# Shaping a nanobody against a cold-shock domain

The target is a bacterial protein containing a cold-shock domain (CSD), a small fold known for binding single-stranded nucleic acids. The site spans strands bearing aromatic side chains, a helical segment and the neighbouring loops.

Target sequence: MPPRAAGTVRWFDGSRGYGYIRSENGQEIFVHYTSIMGGGIQNLHEGDRVEFALEETVRGLQATQVVRLN

Starting nanobody: ELQLVESGGGLVQAGGSLTVSCAASGFTLSKYNAGWSRQAPGKERELVAMIMTSGKTFYADTVEGRFTISRDNAKNTLYLQMNSLKPEDTAMYYCVALPPDDELIGGEGDDYWGQGTQVTVSG

Structure prediction before any mutation:
């Protein structure tokens, strides 16, 4: 099981289905709706607290298995 | 020229059905995550249905079970079949083609939007 990280949603564009999370250590982490638990098209909102698995990609950091904590 | 052109909008009674379509020109639609966003008066634009480059489909909870997205690659055209329509579905429906996730993370790639087609559900 990859370790879980926590963070706060900086912004999420519900019309495009993606945004960014700021992790507790200050990293900016991309999130796409397909990675948010709950199935289908899920939205996040600025200020939502989230828990996720961190994944490095060739283009940057991405959140997977994202769960809203609030 | 790169274009997305929606058609098929109109007025329909609650409980009715409508199909909207989106013809793409100047690029291959199946190379994008293609879908539909809608904007009702006084509300933010929201993504309601997507068909990924893989063919996998996703729906907003508010339309799940009622709307079906499909893509005809030979016609380079995207469709949204809307059934059991409700007054709350009244909105301008925009066709959108979004870069795949790996291009989004790097800030590369542009999204394309149509001008929209109005769907009005009475009753």
């Amino acid at each position: 099981m990859p370790p879980r990280a926590a963070g706060t949603v900086r912004w999420f564009d519900g019309s495009r289905g993606y945004g960014y999370i700021r992790s507790e250590n200050g990293q900016e982490i991309f999130v796409h709706y397909t990675s948010i638990m709950g199935g289908g098209i899920q939205n996040l909102h600025e200020g939502d607290r989230v828990e996720f698995a961190l994944e490095e990609t060739v283009r940057g950091l991405q959140a997977t298995q994202v769960v809203r904590l609030n | 020229e790169l274009q997305l052109v929606e058609s098929g909008g109109g007025l329909v009674q609650a409980g009715g059905s409508l199909t909207v379509s989106c013809a793409a020109s100047g690029f291959t639609l199946s190379k994008y995550n293609a879908g539909w966003s809608r904007q009702a008066p006084g509300k933010e634009r929201e993504l309601v249905a997507m068909i990924m480059t893989s063919g996998k489909t996703f729906y907003a909870d508010t339309v799940e079970g009622r709307f079906t997205i499909s893509r005809d690659n030979a016609k380079n055209t995207l469709y949204l079949q809307m059934n059991s329509l409700k007054p709350e579905d009244t909105a301008m429906y925009y066709c959108v083609a979004l870069p795949p996730d790996d291009e989004l993370i790097g800030g590369e790639g542009d999204d394309y939007w149509g001008q929209g087609t109005q769907v009005t559900v009475s009753g």

Every structure and binding outcome here is a computational prediction, not a measurement. Residues are numbered sequentially along each chain, not by an antibody scheme. Each step changes the incumbent, the best nanobody so far, and is compared with it.

## 1. D101I

Would you keep the D101I variant or drop it?

Keep it; predicted binding improves greatly, making it the incumbent. The starting nanobody cannot be placed reliably on the target, whereas I101, in CDR3, rests against target F30 and H32. A hydrophobic side chain probably suits these rings better than a carboxylate, which is costly to remove from water.

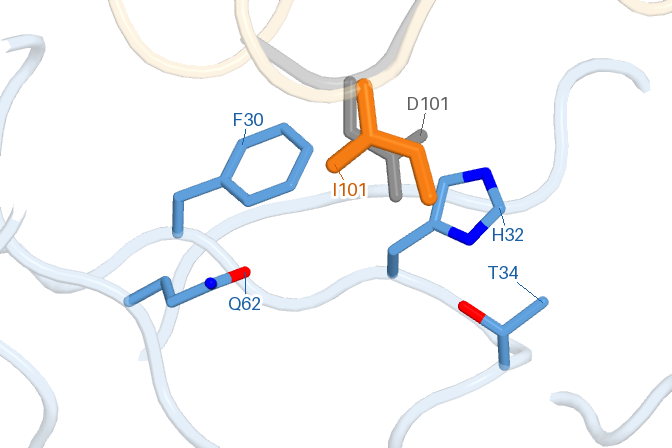
D101I near target F30, H32, T34 and Q62, with the old side chain gray, the new one orange and target residues blue. Dashes in these pictures mark polar contacts in a single prediction; only those that persist from model to model count as bonds in the text.

## 2. E103D

Does E103D disrupt association with the target?

No, predicted association is about the same, and the incumbent stays. In CDR3, E103 only grazes target R59, while D103 forms a salt bridge with it. The bridge brings no evident benefit, perhaps because water competes for both charges.

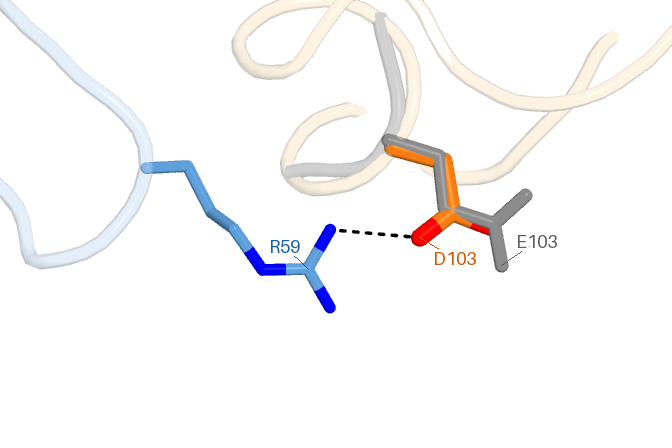
E103D beside target R59.

## 3. L104Y

Is binding enhanced by L104Y?

No, modelled binding is diminished, so leucine stays. Both side chains at this CDR3 position lie against target Y18 and F30. With the partners unchanged, the larger, flatter tyrosine may simply fit less well.

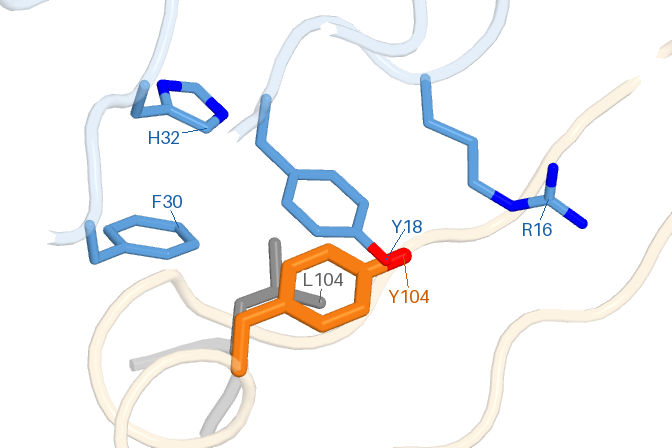
L104Y with target R16, Y18, F30 and H32.

## 4. L104F

Is L104F expected to enhance or reduce affinity?

It is expected to reduce it sharply and is set aside. Phenylalanine also meets target Y18 and F30, and binder D102 even gains a backbone hydrogen bond to target R59. These contacts do not explain the loss, though both aromatic replacements faring worse suggests a preference for leucine's shape.

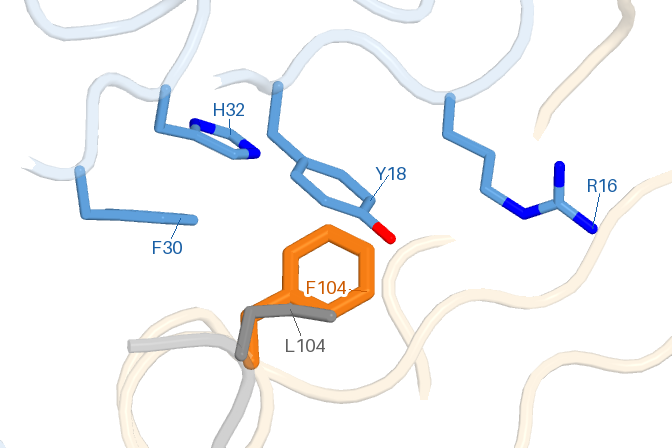
L104F with target R16, Y18, F30 and H32.

## 5. Y59Q and D102N

Would dropping the Y59Q and D102N pair mean missing a better binder?

No, drop it; predicted binding declines. Position 59 in CDR2 keeps its main-chain hydrogen bond with target I41, and position 102 in CDR3 still skims target R59. Losing the ring or the charge could matter, but this step cannot separate them.

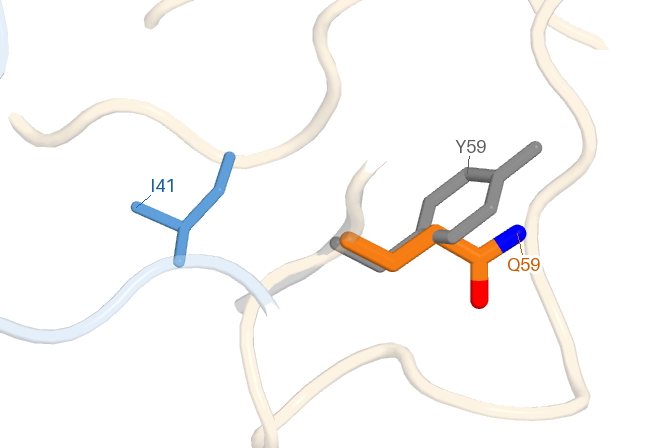
Y59Q beside target I41.

## 6. G106T

Would you keep G106T or drop it?

Drop it; computed binding suffers. In CDR3, threonine presses on target R59 where glycine hardly reaches it, but binder E108 loses its salt bridge to that arginine. The added side chain may shift the arginine or restrict a loop shape that glycine allows.

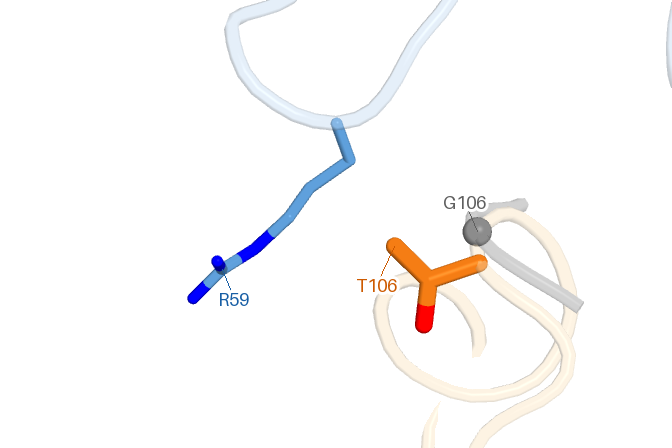
G106T beside target R59.

## 7. M52H

Does M52H disrupt association with the target?

No, it promotes predicted association and gives a new incumbent. In CDR2, M52 only brushes target H32, Y33 and T34, whereas H52 hydrogen-bonds to Y33. Binder M50 also gains contact with target I41, and binder D61 a hydrogen bond to target Q42. A directed polar contact may help seat this whole region.

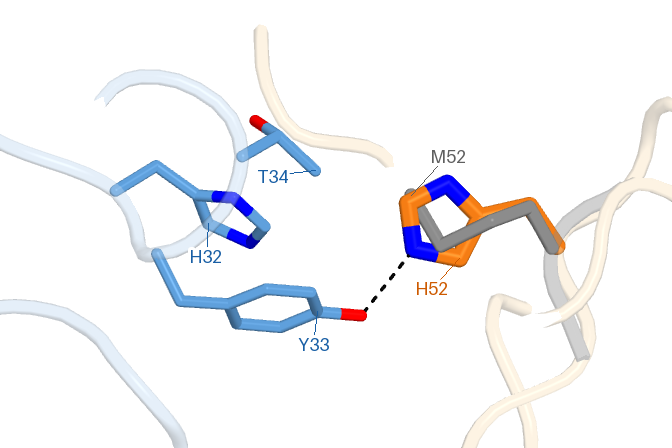
M52H with target H32, Y33 and T34.

## 8. L98W

Is binding enhanced by L98W?

No, it is greatly diminished in the prediction, and leucine stays. L98 in CDR3 leans on target R16; with tryptophan there, the nanobody has no dependable placement. The bulky indole probably lacks room.

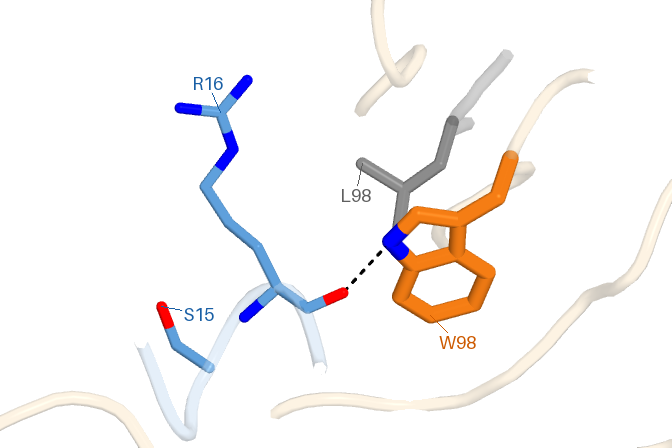
L98W with target S15 and R16.

## 9. I101D

Is I101D expected to be affinity-enhancing or affinity-reducing?

It is expected to be strongly reducing, so isoleucine stays. Aspartate keeps contact with target H32 but loses F30. Hydrogen bonds also vanish from binder S37, L47 and H52 to target S15, G14 and Y33, respectively. Binder H52 and D111 gain packing against target T34 and R16, evidently without compensating. Echoing step 1, I101 appears to anchor the wider interface.

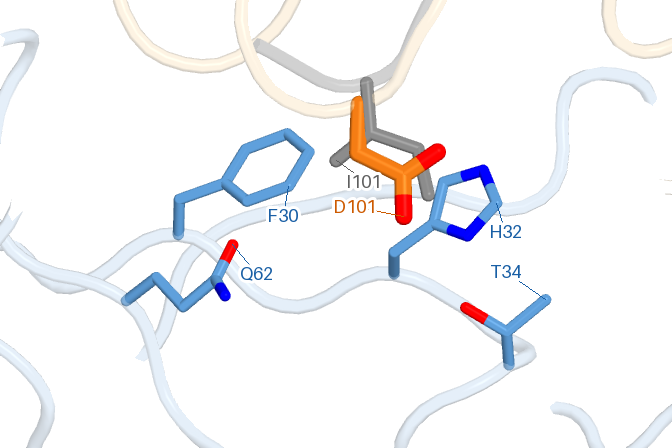
I101D with target F30, H32, T34 and Q62.

## 10. M50L

Would leaving M50L off the panel mean missing a better binder?

No, leave it off; modelled binding declines. Leucine in this CDR2 position touches target Y33 and I41 as methionine does, but binder D61 loses its hydrogen bond to target Q42. Leucine's shape may subtly alter how the region sits.

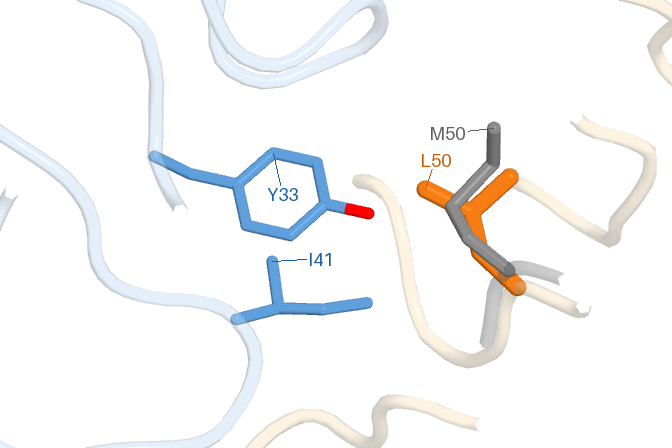
M50L with target Y33 and I41.

## 11. H52I and D111E

Would you keep or drop the variant combining H52I and D111E?

Drop it; predicted binding suffers. I52 cannot make histidine's hydrogen bond and scarcely meets target Y33. In CDR3, E111 preserves the salt bridge to target R16 and adds packing there, while binder S37 loses its bond to the target S15 backbone. The missing hydrogen bonds are plausible causes, but neither change is tested alone.

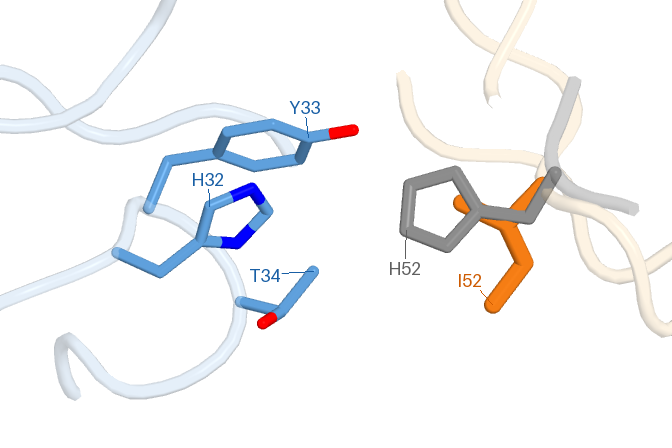
H52I with target H32, Y33 and T34.

## 12. L104T and G106N

Do L104T and G106N together disrupt association?

Yes, predicted association weakens, and the incumbent stands. T104 still contacts target Y18 and F30, and N106 lies more fully against target R59 than glycine does, but binder I105 loses contact with target G60. Either less hydrophobic surface at 104 or the loss of glycine's flexibility could be responsible.

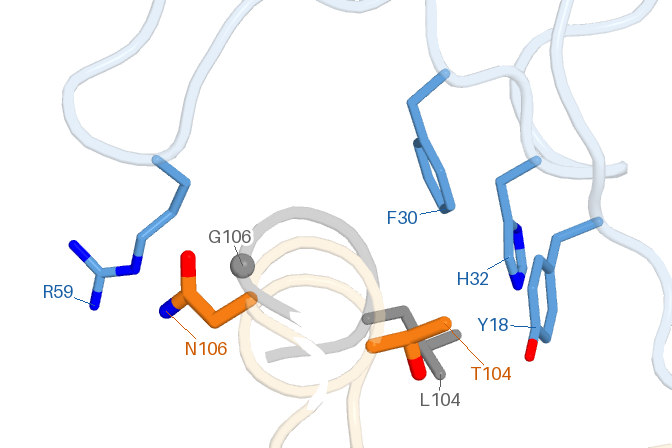
L104T and G106N with target Y18, F30, H32 and R59.

## 13. E108S

Is binding enhanced by E108S?

No, computed binding is essentially unaltered, and glutamate stays. Serine trades this CDR3 salt bridge with target R59 for a glancing contact, and binder D61 loses its bond to target Q42. Both interactions seem dispensable, so their loss alone is unlikely to explain steps 6 and 10.

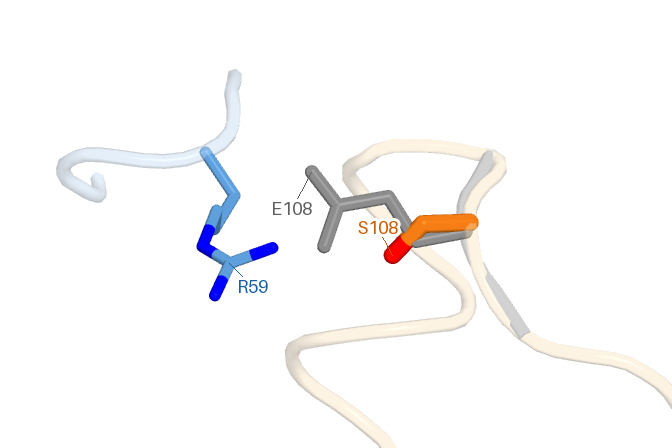
E108S beside target R59.

## 14. M50I

Is M50I expected to raise or lower affinity?

It is expected to do neither and is not carried forward. Isoleucine preserves methionine's packing against target Y33 and I41. Leucine does too, yet fares worse, so the position of the branch may matter.

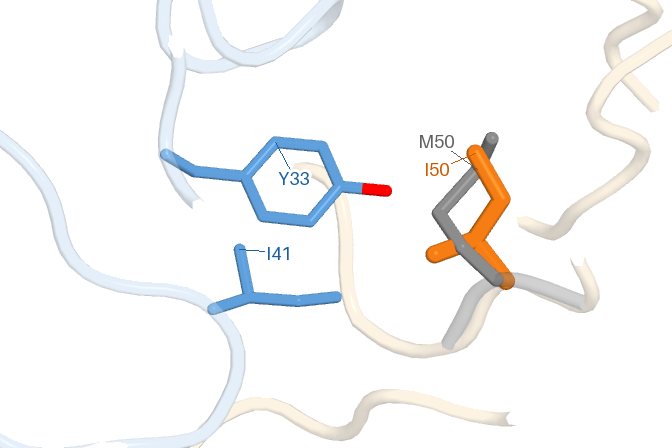
M50I with target Y33 and I41.

## 15. D102Y

Would dropping D102Y mean missing a better binder?

No, it is predicted to bind about the same, and aspartate stays. Tyrosine turns a marginal contact with target R59 into packing and a backbone hydrogen bond. As in step 2, more contact with this loop arginine brings no clear reward.

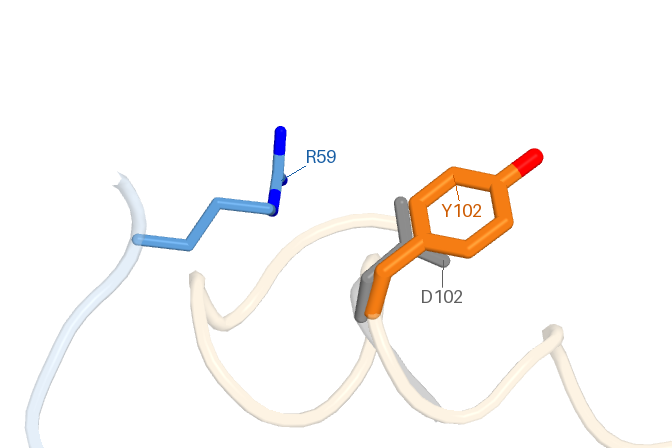
D102Y beside target R59.

## 16. M50E and F58N

Would you keep or drop the variant combining M50E and F58N?

Keep it; predicted binding improves, and it becomes the incumbent. Both new CDR2 side chains hydrogen-bond to target Y33 while still lying against it. E50 gives up methionine's contact with target I41; N58 retains I41 but sheds phenylalanine's contacts with target T34 and G40. Binder D61 also loses its bond to target Q42. Polar partners for the tyrosine may outweigh these losses, though neither change can take the credit alone.

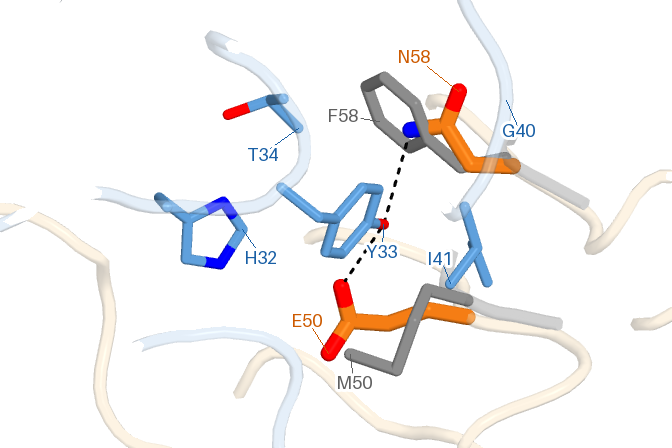
M50E and F58N with target H32, Y33, T34, G40 and I41.

## 17. N58S and D111G

Do N58S and D111G together disrupt association?

Yes, modelled association weakens, and neither is kept. S58 still touches target Y33 and I41 but lacks asparagine's hydrogen bond to Y33. G111 loses the salt bridge to target R16 and makes no lasting contact. Either loss could account for the decline.

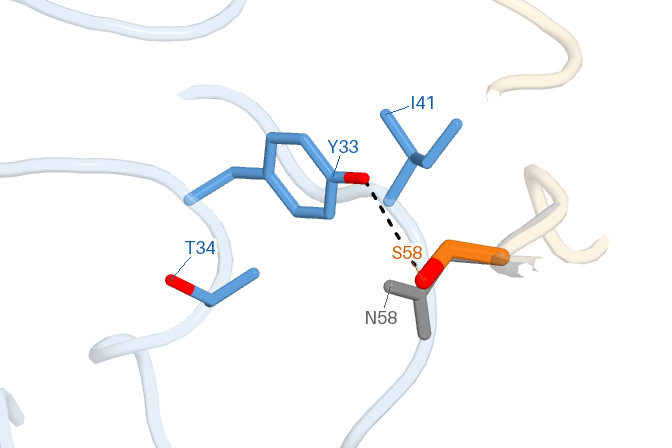
N58S with target Y33, T34 and I41.

## 18. L98Q

Is binding enhanced by L98Q?

No, predicted binding is greatly diminished, so leucine stays. Glutamine makes only faint contact with target R16, where leucine sits closely. Binder W113 also leaves R16, while binder H52 loses its hydrogen bond to target Y33 and binder D102 loses the salt bridge it now makes to target R59. Together with step 8, this suggests that position 98 needs both moderate size and hydrophobic character.

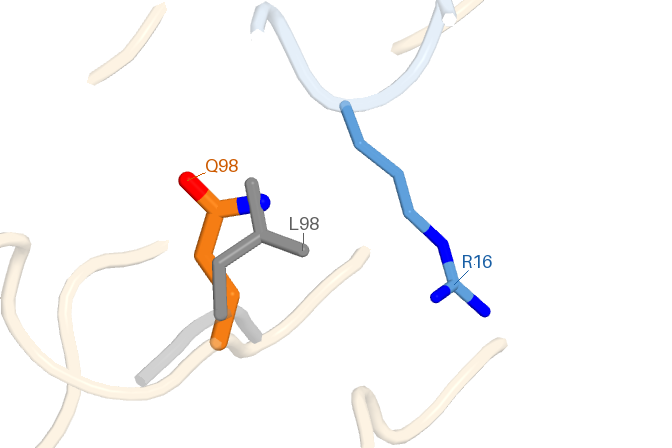
L98Q beside target R16.

## What the target wants

The best design is the incumbent from step 16. It carries M50E, M52H, F58N and D101I and is predicted to bind far better than the start, with a confidently modelled interface.

Final sequence: ELQLVESGGGLVQAGGSLTVSCAASGFTLSKYNAGWSRQAPGKERELVAEIHTSGKTNYADTVEGRFTISRDNAKNTLYLQMNSLKPEDTAMYYCVALPPIDELIGGEGDDYWGQGTQVTVSG

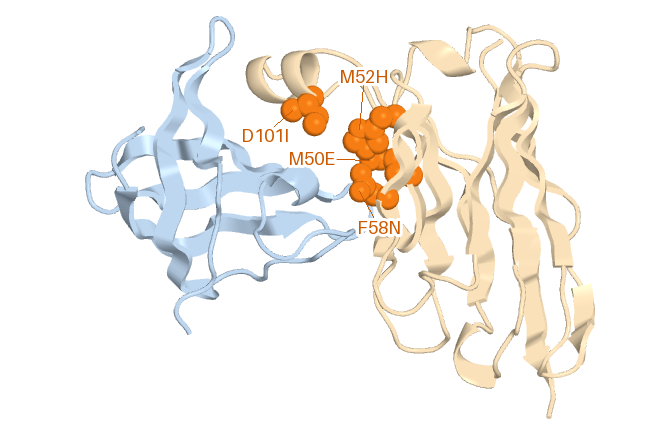
The whole final complex, with the target pale blue, the binder pale orange and side chains that differ from the start as orange spheres.

The predictions favor medium-sized aliphatic side chains in CDR3: I101 against target F30 and H32, L104 against target Y18 and F30, and L98 against target R16. In CDR2, they favor hydrogen-bonding partners for target Y33, supplied by H52 and by E50 and N58 as a pair.

Other modelled contacts surround these, though their individual worth is not isolated. Binder I105 extends the packing on target F30, binder D111 pairs with target R16, and the backbone of binder Y59 bonds to target I41. Framework residues S37, R45, L47 and W113 hold the target loop from G14 to R16.

The predictions disfavor aspartate at binder position 101, tryptophan or glutamine at 98, tyrosine or phenylalanine at 104, and threonine in place of G106. Extra contacts with target R59 bring no predicted gain. What they favor most is a well-fitted hydrophobic CDR3, supported by polar contacts around target Y33.